The target is a gamma-glutamylcyclotransferase family protein from Sphingobium.

Target sequence: MNRDREACPLPDPTPIFVYGTLRPGDVGFIEAGLEGRVALLGPACVRGTLYDLGDYPGAVLGGTGLIVGELLRPLDDALLAILDGYELYDPVDEKRSEYLRLRVTIVDANLSAWIYAYNHSLKGVPIIPGGDWRLFRLASL

Starting antibody Fv, with heavy (HC) and light (LC) chains each numbered sequentially: VH: QVQLQQSGPELVKPGVSVKISCKASGYDITDHDLYWVKQRPGQGLEWIGWIDPDDGDTKYNEKFKGKATLTADTSSSTASMQLSSLTSEDSAVYFCARRMLLKLDYWGQGTSVTVSS VL: DIVLTQSPASLAVSLGQRATISCRASESFPFFRHAVYNWYQQKPGQPPKLLIYRVSSLRSGIPARFSGSGSRTDFTLTINPVEADDVATYYCQQDYKFKVTFGSGTKLEIK

Backbone model:
């Protein structure tokens, strides 16, 4: 099969940029059972604005702001389906999805990754200064 | 200022239909779904359905399929609910409400419908 | 079908004391963020008014004596201290995939 013998090399799976509750050690990472199913590739940033939805953040891509997070490499083929379920992304009903799975370019790396970007109006929702959910939660009381 | 202004009270006989309007001001009606809620005298709140005024998409509580029909007219910033084949069980106050970010943040004043024989 | 059961159905509290209203959902979901819980106040002859959203976030303009807490299937609205203006019926509400369900309601009175 795929192993260390004569298996055809598989392309590297597209990494996933996580910035909220799916970051290693956060509640979503634990609930989705990601331990042992991803490899942590390291810290990363994307261009965008991060919003405070209360118990979790939402990202809007583009502009000059930065969103801070980590890159994860999926270790099995079922991982995206699990994350799509966690983020309430339905590719056949994108209008009603809470998050959309989109491609994004990693800042200062010529690398494309998946991200779950927020899919509904954020008018009136507070911006997280500095774009780092983890630091924001630690500083906020 | 966001406001949802509903049409006035209705006193009707059983078996007819009534149409309740909900006019939005202070925001673009196409930006948020509008929800409809029933409250019988002395009772709690019951979700009827919602409409997306941008494309007319709707969803109904199964209990109200065939009873309620939701429409919207973006040119007048107005959503409407028609209640058909009225019975005494339809006597209630009916509210429209805006859903923003998973909450019903603004409500109309309510429209009283009284079905009397 | 999700049922939100509030307890007590009615509550009489002295001015200045603490009122605690519970909301229990009949089912839980595998992920904490899939269902959202809100609280509303309704005075006679008026529409409901949003107080608390996403379990514990206080709506702008609502006094800080209102607070919310809870997780999974058990949620609490706390009013401390209770004031005369708080005489009303309180509803919890769940939002799940654009469907809303209201709790059975709790009537607060001053004794």
């Amino acid at each position: 099969m795929n192993r260390d013998r004569e298996a055809c090399p598989l392309p590297d799976p597209t990494p996933i940029f996580v910035y909220g509750t799916l970051r290693p050690g956060d509640v979503g990472f634990i609930e989705a059972g990601l331990e042992g199913r991803v490899a942590l590739l390291g810290p990363a940033c994307v261009r965008g604005t991060l919003y405070d939805l209360g118990d979790y953040p939402g990202a809007v891509l583009g502009g000059t702001g930065l969103i801070v997070g980590e890159l994860l490499r999926p270790l099995d083929d079922a991982l995206l389906a699990i994350l799509d379920g966690y983020e309430l992304y339905d590719p056949v009903d994108e209008k009603r999805s809470e998050y959309l799975r989109l491609r994004v370019t990693i800042v200062d790396a010529n690398l494309s990754a998946w991200i779950y970007a927020y899919n509904h109006s954020l008018k009136g929702v507070p911006i997280i200064p500095g774009g780092d959910w983890r630091l924001f939660r630690l500083a906020s009381l | 200022q966001v406001q949802l202004q509903q049409s006035g009270p209705e006193l009707v006989k059983p078996g007819v239909s009534v149409k309740i309007s909900c006019k939005a001001s202070g925001y673009d009606i196409t930006d948020h779904d509008l929800y409809w809620v029933k409250q019988r005298p002395g009772q709690g709140l019951e979700w009827i359905g919602w409409i997306d005024p941008d494309d007319g998409d709707t969803k109904y509580n199964e209990k109200f399929k065939g009873k309620a029909t939701l429409t919207a007219d973006t040119s007048s910033s107005t959503a409407s609910m028609q209640l058909s084949s009225l019975t005494s069980e339809d006597s209630a106050v009916y509210f429209c409400a805006r859903r923003m970010l998973l909450k019903l943040d603004y409500w109309g004043q309510g429209t009283s419908v009284t079905v009397s024989s | 079908d999700i049922v939100l059961t509030q307890s007590p159905a009615s509550l009489a509290v002295s001015l200045g004391q603490r009122a605690t209203i519970s909301c229990r959902a009949s089912e839980s979901f595998p992920f904490f963020r899939h269902a959202v819980y809100n609280w509303y106040q309704q005075k006679p002859g008026q529409p409901p008014k949003l107080l608390i959203y996403r379990v514990s976030s206080l709506r702008s303009g609502i006094p800080a004596r209102f607070s919310g807490s809870g997780s999974r299937t058990d949620f609490t609205l706390t009013i401390n201290p209770v004031e005369a203006d708080d005489v009303a019926t309180y509803y919890c509400q769940q939002d799940y995939k654009f469907k809303v369900t209201f709790g059975s309601g709790t009537k607060l009175e001053i004794k």

All structures and binding changes described here were predicted by computer, and none was measured experimentally.

## Mutant 1: HC H32→E + LC F98→W

HC H32, in CDR-H1, grazed target S121, while LC F98, in CDR-L3, packed against target R96. The pair was computed to be neutral and was not kept. The glutamate stayed peripheral, and the tryptophan held on to target R96 while reaching H120, suggesting room for a larger ring.

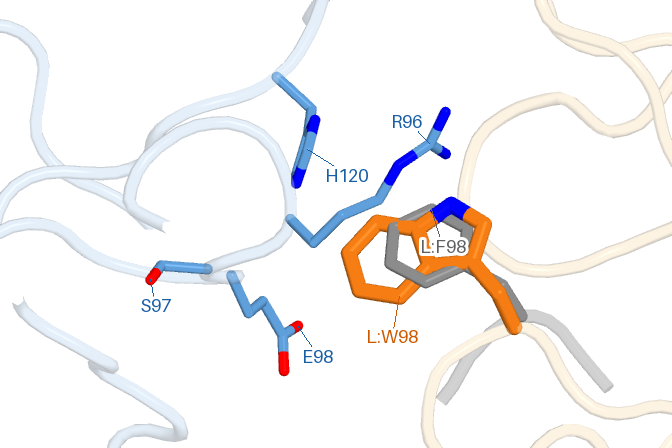
LC F98→W near target R96 and H120, with the old side chain gray, the new one orange and target residues blue. Dashes in these pictures mark polar contacts in a single prediction; the text goes by what most predictions agree on, which may be fewer bonds.

## Mutant 2: HC L102→E + LC K97→R

HC L102, in CDR-H3, lay at the edge of target Y56 and E98, and LC K97 brushed target L88. Predicted stability was essentially unchanged, so the starting design stayed. The arginine packed on target L88, but the glutamate sat near the like-charged target E98. These effects may have cancelled, or both may have been small.

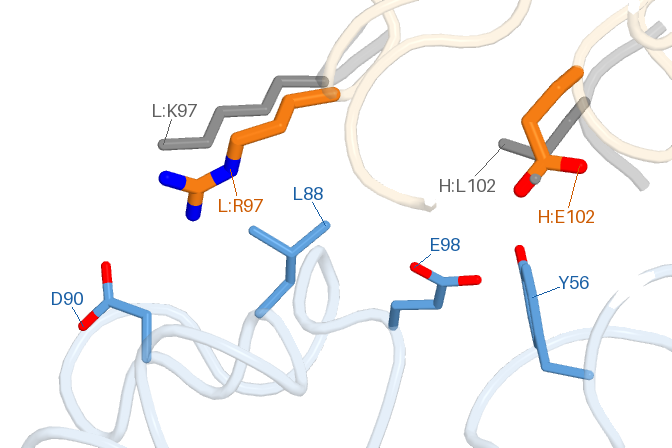
HC L102→E + LC K97→R with target Y56, L88 and E98.

## Mutant 3: LC F31→M + LC R33→S + LC F98→P

In CDR-L1, LC F31 packed against target E31, A32 and Y86. LC R33 lay against target Y56, Y86 and Y99, hydrogen-bonded to the Y86 backbone and formed salt bridges with E87 and E98. LC F98 rested on target R96.

The combination was predicted to destabilize the complex severely and was dropped. No reliable binding arrangement emerged. Losing aromatic packing and a positive charge together probably removed too much, though no single mutation can be blamed.

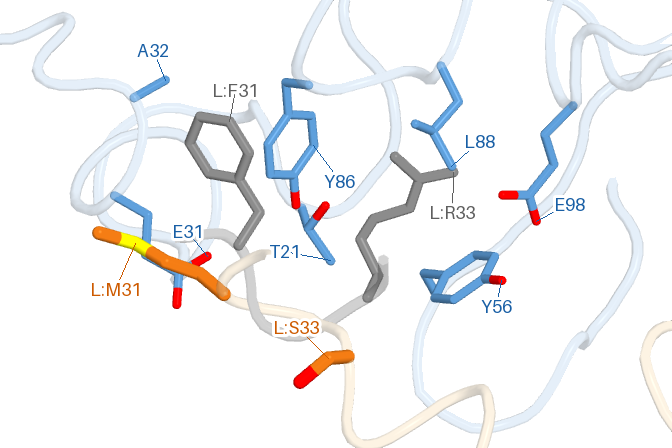
LC R33→S + LC F31→M, overlaid on the earlier pose, near target E31, Y56, Y86 and E98.

## Mutant 4: LC F31→W + LC F32→K + LC H34→L

Next to the LC F31 contact with target E31, A32 and Y86, LC F32 packed on target T21, V27, E31 and Y56, with a backbone hydrogen bond to E31. LC H34 touched target L88 and hydrogen-bonded to the backbone of G85 and Y86.

This set was computed to be strongly unfavorable and was discarded. The model could not place the antibody with confidence. Leucine cannot make histidine's side-chain hydrogen bonds, and tryptophan may have been too bulky.

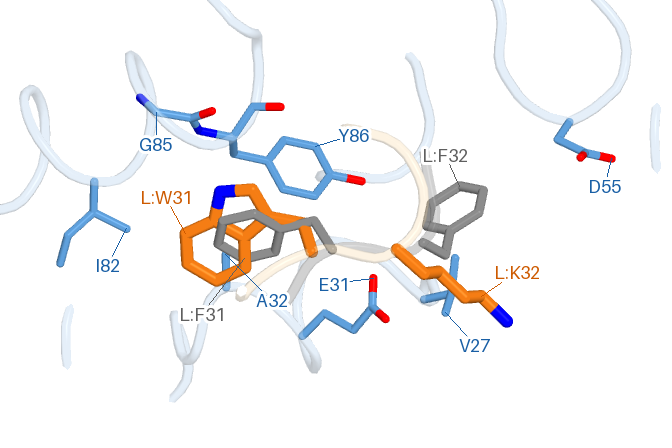
LC F31→W + LC F32→K near target V27, E31, A32 and Y86.

## Mutant 5: HC M100→H + LC F32→E

HC M100, in CDR-H3, packed on target K123, and LC F32 covered target T21, V27, E31 and Y56. Together the mutations were predicted to stabilize the complex, giving a new best design so far.

The histidine packed on target S121 and hydrogen-bonded to the K123 backbone, a plausible gain on a loop with available polar groups. The glutamate lost the ring's packing and approached the like-charged target E31, so its contacts offer no explanation. Neither mutation was tested alone.

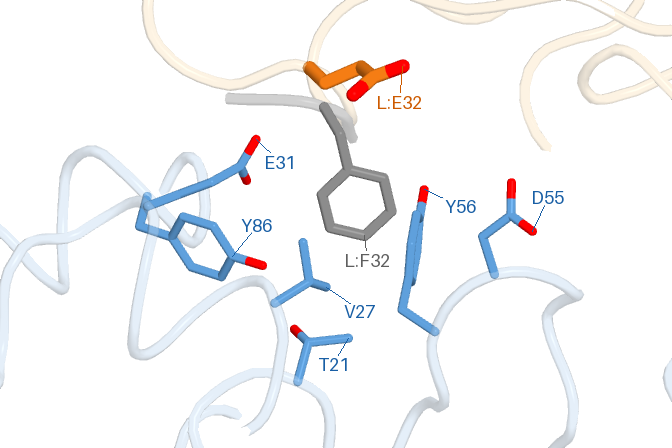
LC F32→E among target T21, V27, E31 and Y56.

## Mutant 6: HC L101→I + HC L102→G + LC R33→Y

HC L101 packed on target Y118 and V125, and HC L102 skimmed target Y56 and E98. LC R33 engaged target Y56, Y86, E87 and E98. A large destabilization was predicted, and mutant 5 remained the best design so far. The binding geometry became uncertain. Tyrosine cannot form salt bridges with the target's glutamates, and glycine may have loosened CDR-H3.

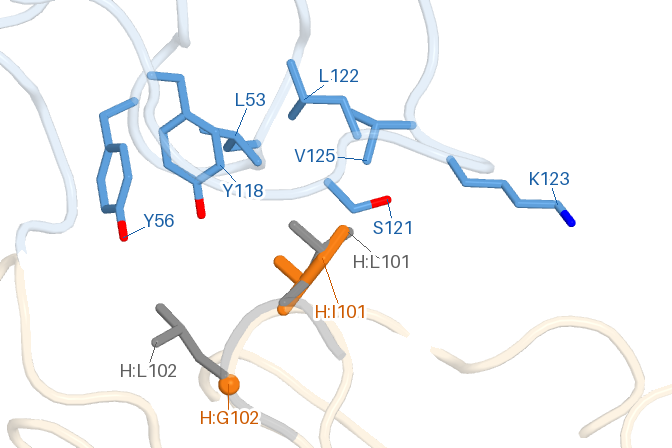
HC L101→I + HC L102→G, overlaid on the earlier pose, near target Y56, Y118 and V125.

## Mutant 7: LC F31→V + LC F98→Y

LC F31 sat against target E31, A32 and Y86, and LC F98 against target R96. The change was computed to be highly unfavorable and was not adopted. No dependable pose was found. Tyrosine preserves the ring at LC 98, so suspicion falls on valine, which may be too short to span the helical residues that LC F31 covered.

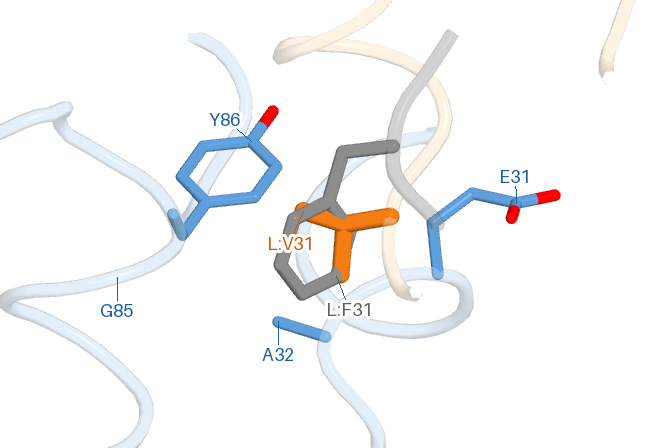
LC F31→V beside target E31, A32 and Y86.

## Mutant 8: HC H32→D + HC L101→V + LC S57→N

HC H32 grazed target S121, HC L101 packed on target Y118 and V125, and LC S57, in CDR-L2, had no lasting contact. These mutations were computed to be favorable, and all were carried forward.

The aspartate remained peripheral, the valine packed on target L53 instead, and the asparagine reached target G54. Elsewhere, HC D31, HC H100 and LC R54 gained packing on target S121, L122 and D55, respectively. The gain may reflect closer seating against both target loops.

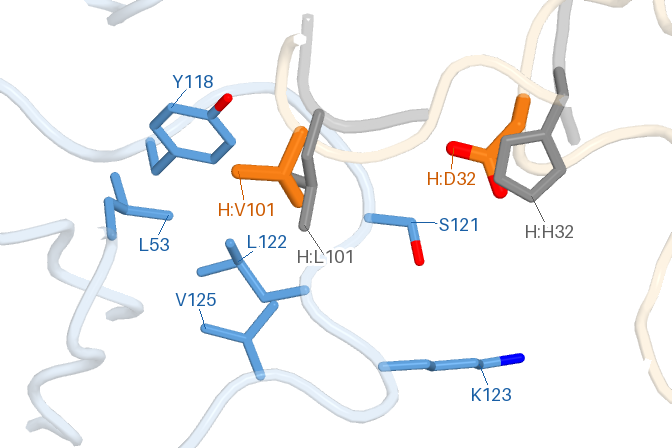
HC L101→V + HC H32→D with target L53, Y118, S121 and V125.

## Mutant 9: LC F31→M + LC E32→H + LC R33→L

LC F31 packed on target E31, A32 and Y86, and LC E32 lay near target E31. LC R33 contacted target Y56 and Y86 and paired with E87 and E98. The replacements were predicted to destabilize the complex greatly, leaving mutant 8 in place.

The antibody shifted. Neither methionine nor histidine held a contact, and leucine packed on target E31 and Y86 without salt bridges. HC packing on target S121 and L122 also disappeared, suggesting that CDR-L1 helps position the whole Fv.

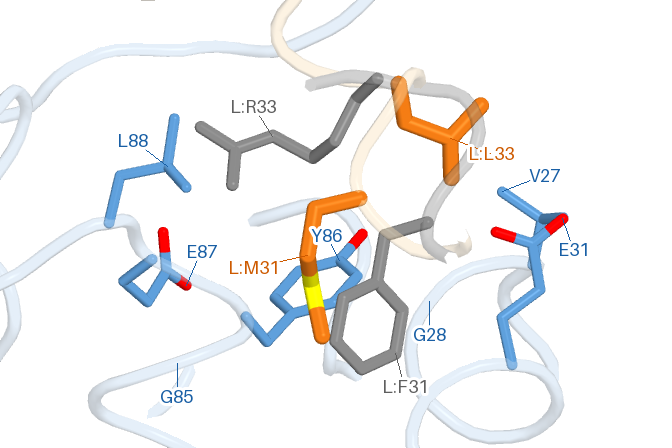
LC R33→L + LC F31→M near target E31, Y86 and E87.

## Mutant 10: HC D32→F + HC D52→N

HC D32 lightly touched target S121, while HC D52, in CDR-H2, formed salt bridges with target K95 and R96. The pair was computed to be unfavorable and was set aside. The asparagine lost those bridges. The phenylalanine packed on target S121, apparently displacing HC D31 and H100 from it. Either effect could have contributed.

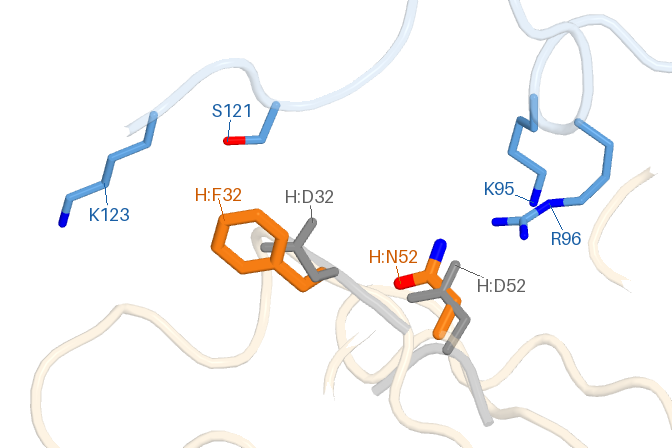
HC D52→N + HC D32→F with target K95, R96 and S121.

## Mutant 11: HC D52→N + LC Y53→G + LC S56→I

HC D52 paired with target K95 and R96. The framework residue LC Y53 brushed target L53 and G54, and LC S56 brushed target D55. Little change in stability was predicted, and mutant 8 was retained.

The asparagine again lost the salt bridges, the glycine made no contact, and the isoleucine stayed marginal. Neighboring HC aspartates may have compensated for the missing charge. This makes HC D32→F the likelier problem in mutant 10.

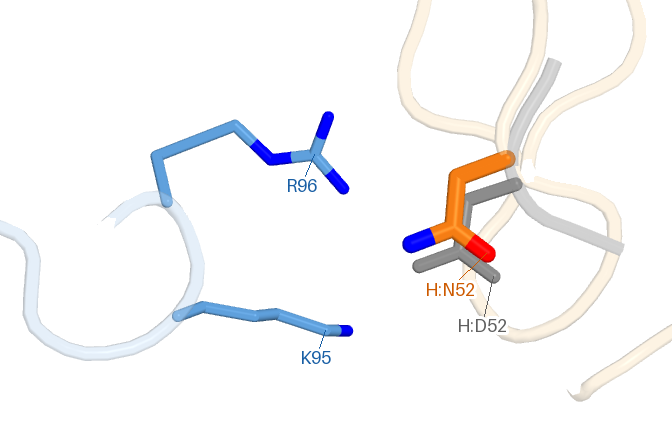
HC D52→N facing target K95 and R96.

## Mutant 12: HC H100→R + HC L102→P

HC H100 packed on target S121 and L122 and hydrogen-bonded to the K123 backbone. HC L102 had only glancing contact with target Y56, E98 and Y118. The mutations were predicted to destabilize the complex and were not kept.

The arginine lost the hydrogen bond and brought positive charge near target K123. The proline made no steady contact, and HC V101 moved from target L53 to H120. Repulsion and a reshaped CDR-H3 are both plausible causes.

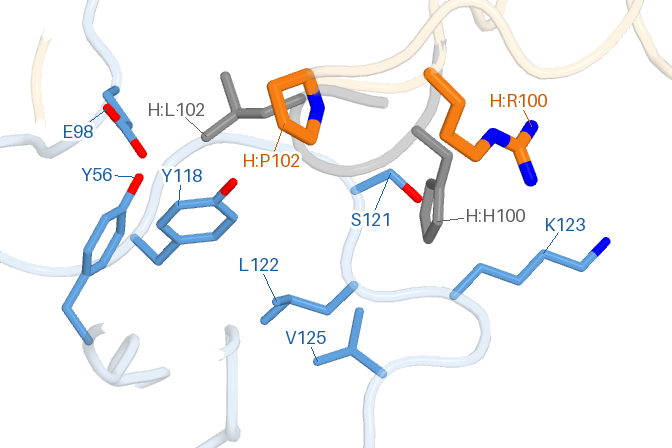
HC H100→R + HC L102→P near target Y56, S121, L122 and K123.

## Mutant 13: LC R33→K + LC F98→Y

LC R33 packed on target Y56 and Y86, bonded to the Y86 backbone and paired with E87 and E98. LC F98 packed on target R96. The result was computed to be favorable and became the best design so far.

The lysine kept the packing and the target E87 salt bridge but lost the other polar contacts. The tyrosine kept its packing and added hydrogen bonds to target H120 and the R96 backbone. Its hydroxyl is a likely source of the gain, although the mutations were not separated. Its tolerance here further implicates LC F31→V in mutant 7.

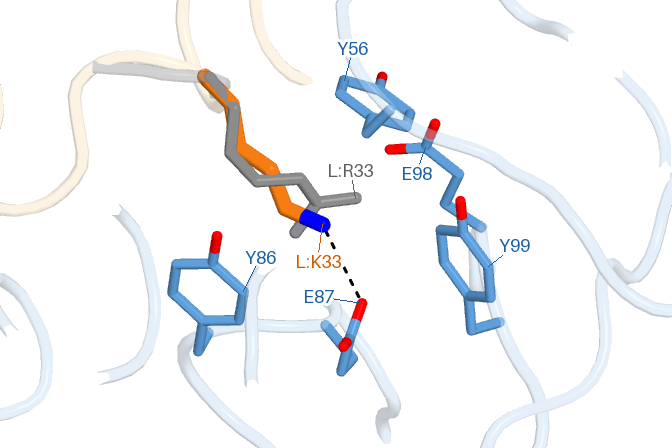
LC R33→K among target Y56, Y86, E87 and E98.

## Mutant 14: HC L102→K + LC A35→M

HC L102 skimmed target Y56 and E98, and LC A35 had no stable target contact. Destabilization of the complex was predicted, so mutant 13 stood. The lysine hydrogen-bonded to target Y56 and formed a salt bridge with E98, while the methionine remained out of contact. These contacts do not explain the loss, but methionine may have crowded the antibody's own loops.

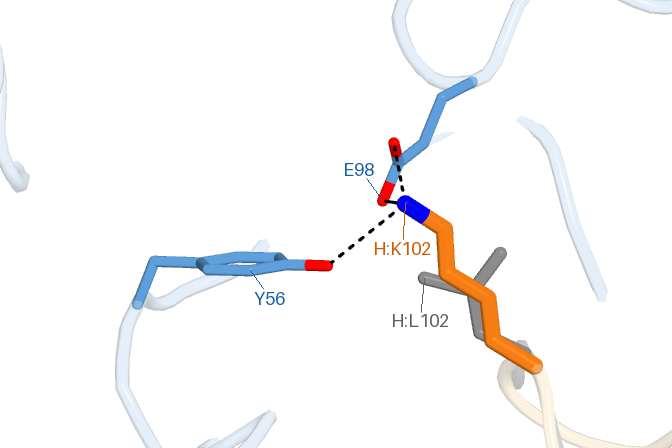
HC L102→K beside target Y56 and E98.

## Mutant 15: HC D52→E + HC L102→E + LC F31→L

HC D52 paired with target K95 and R96, HC L102 grazed target Y56 and E98, and LC F31 packed on target E31, A32 and Y86. The combination was computed to be very unfavorable and was dropped.

HC E52 kept its salt bridges. HC E102 hydrogen-bonded to target Y56 but lay near E98, a charge pairing tolerated in mutant 2. The leucine lost contact with target A32, making removal of the LC F31 ring the leading suspect.

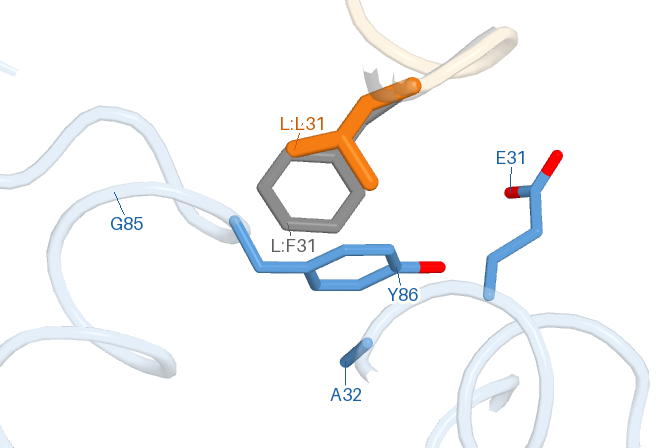
LC F31→L against target E31, A32 and Y86.

## Mutant 16: HC L102→K + LC R59→E + LC K99→L

HC L102 bordered target Y56 and E98, whereas LC R59 and K99 made no sustained contact. The set was computed to be about neutral and was not carried forward.

The lysine again bonded to target Y56 and E98, and both LC replacements stayed out of contact. This points toward LC A35→M as the cost in mutant 14. The new salt bridge may only have repaid the cost of removing water from its charges.

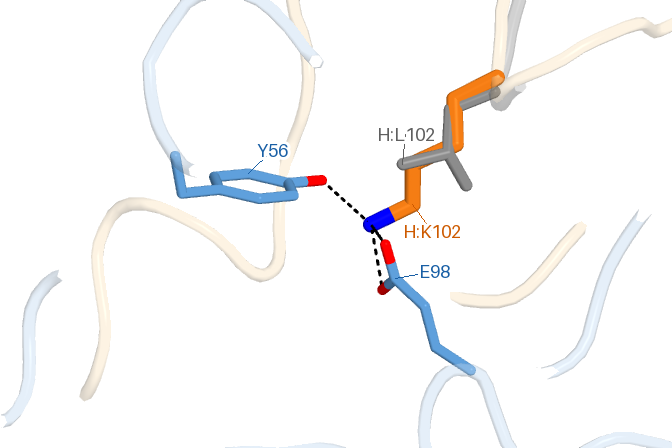
HC L102→K with target Y56 and E98.

## What the target wants from a binder

Mutant 13 was the best design overall, with a confidently modelled interface and far more favorable predicted binding than the start. It carried HC H32→D + HC M100→H + HC L101→V + LC F32→E + LC R33→K + LC S57→N + LC F98→Y.

Final sequence: VH: QVQLQQSGPELVKPGVSVKISCKASGYDITDDDLYWVKQRPGQGLEWIGWIDPDDGDTKYNEKFKGKATLTADTSSSTASMQLSSLTSEDSAVYFCARRHVLKLDYWGQGTSVTVSS VL: DIVLTQSPASLAVSLGQRATISCRASESFPFEKHAVYNWYQQKPGQPPKLLIYRVSNLRSGIPARFSGSGSRTDFTLTINPVEADDVATYYCQQDYKYKVTFGSGTKLEIK

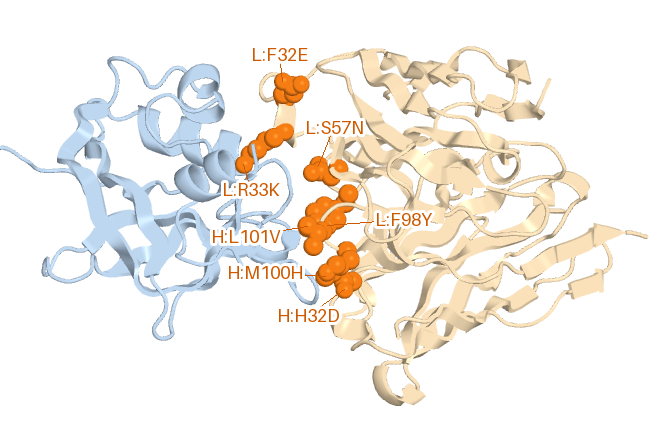
The final complex, with the target pale blue, the binder pale orange and side chains that differ from the start as orange spheres.

The predictions favored phenylalanine at LC 31, against target E31, A32 and Y86, and a positive side chain at LC 33, near target E87. Every mutant lacking either was strongly unfavorable, though always with other mutations present. The best design also kept LC H34 and LC R54 as hydrogen-bond partners for the target backbone at G85 and Y86, and at L53, respectively.

Target K95 and R96 were met by an acidic cluster of HC D33, D52, D55 and D57, in which the charge at HC 52 appeared dispensable. The favored designs placed HC W50 and a tyrosine at LC 98 against target R96. Along the target's S121–K123 loop, they had histidine at HC 100 and a small hydrophobic residue at HC 101.

The predictions argued against positive charge at HC 100, bulk at HC 32 or LC 35, and probably glycine or proline at HC 102, although each was seen only in combination. Extra contacts at the margins, even a salt bridge from HC 102, did not reliably improve predicted binding.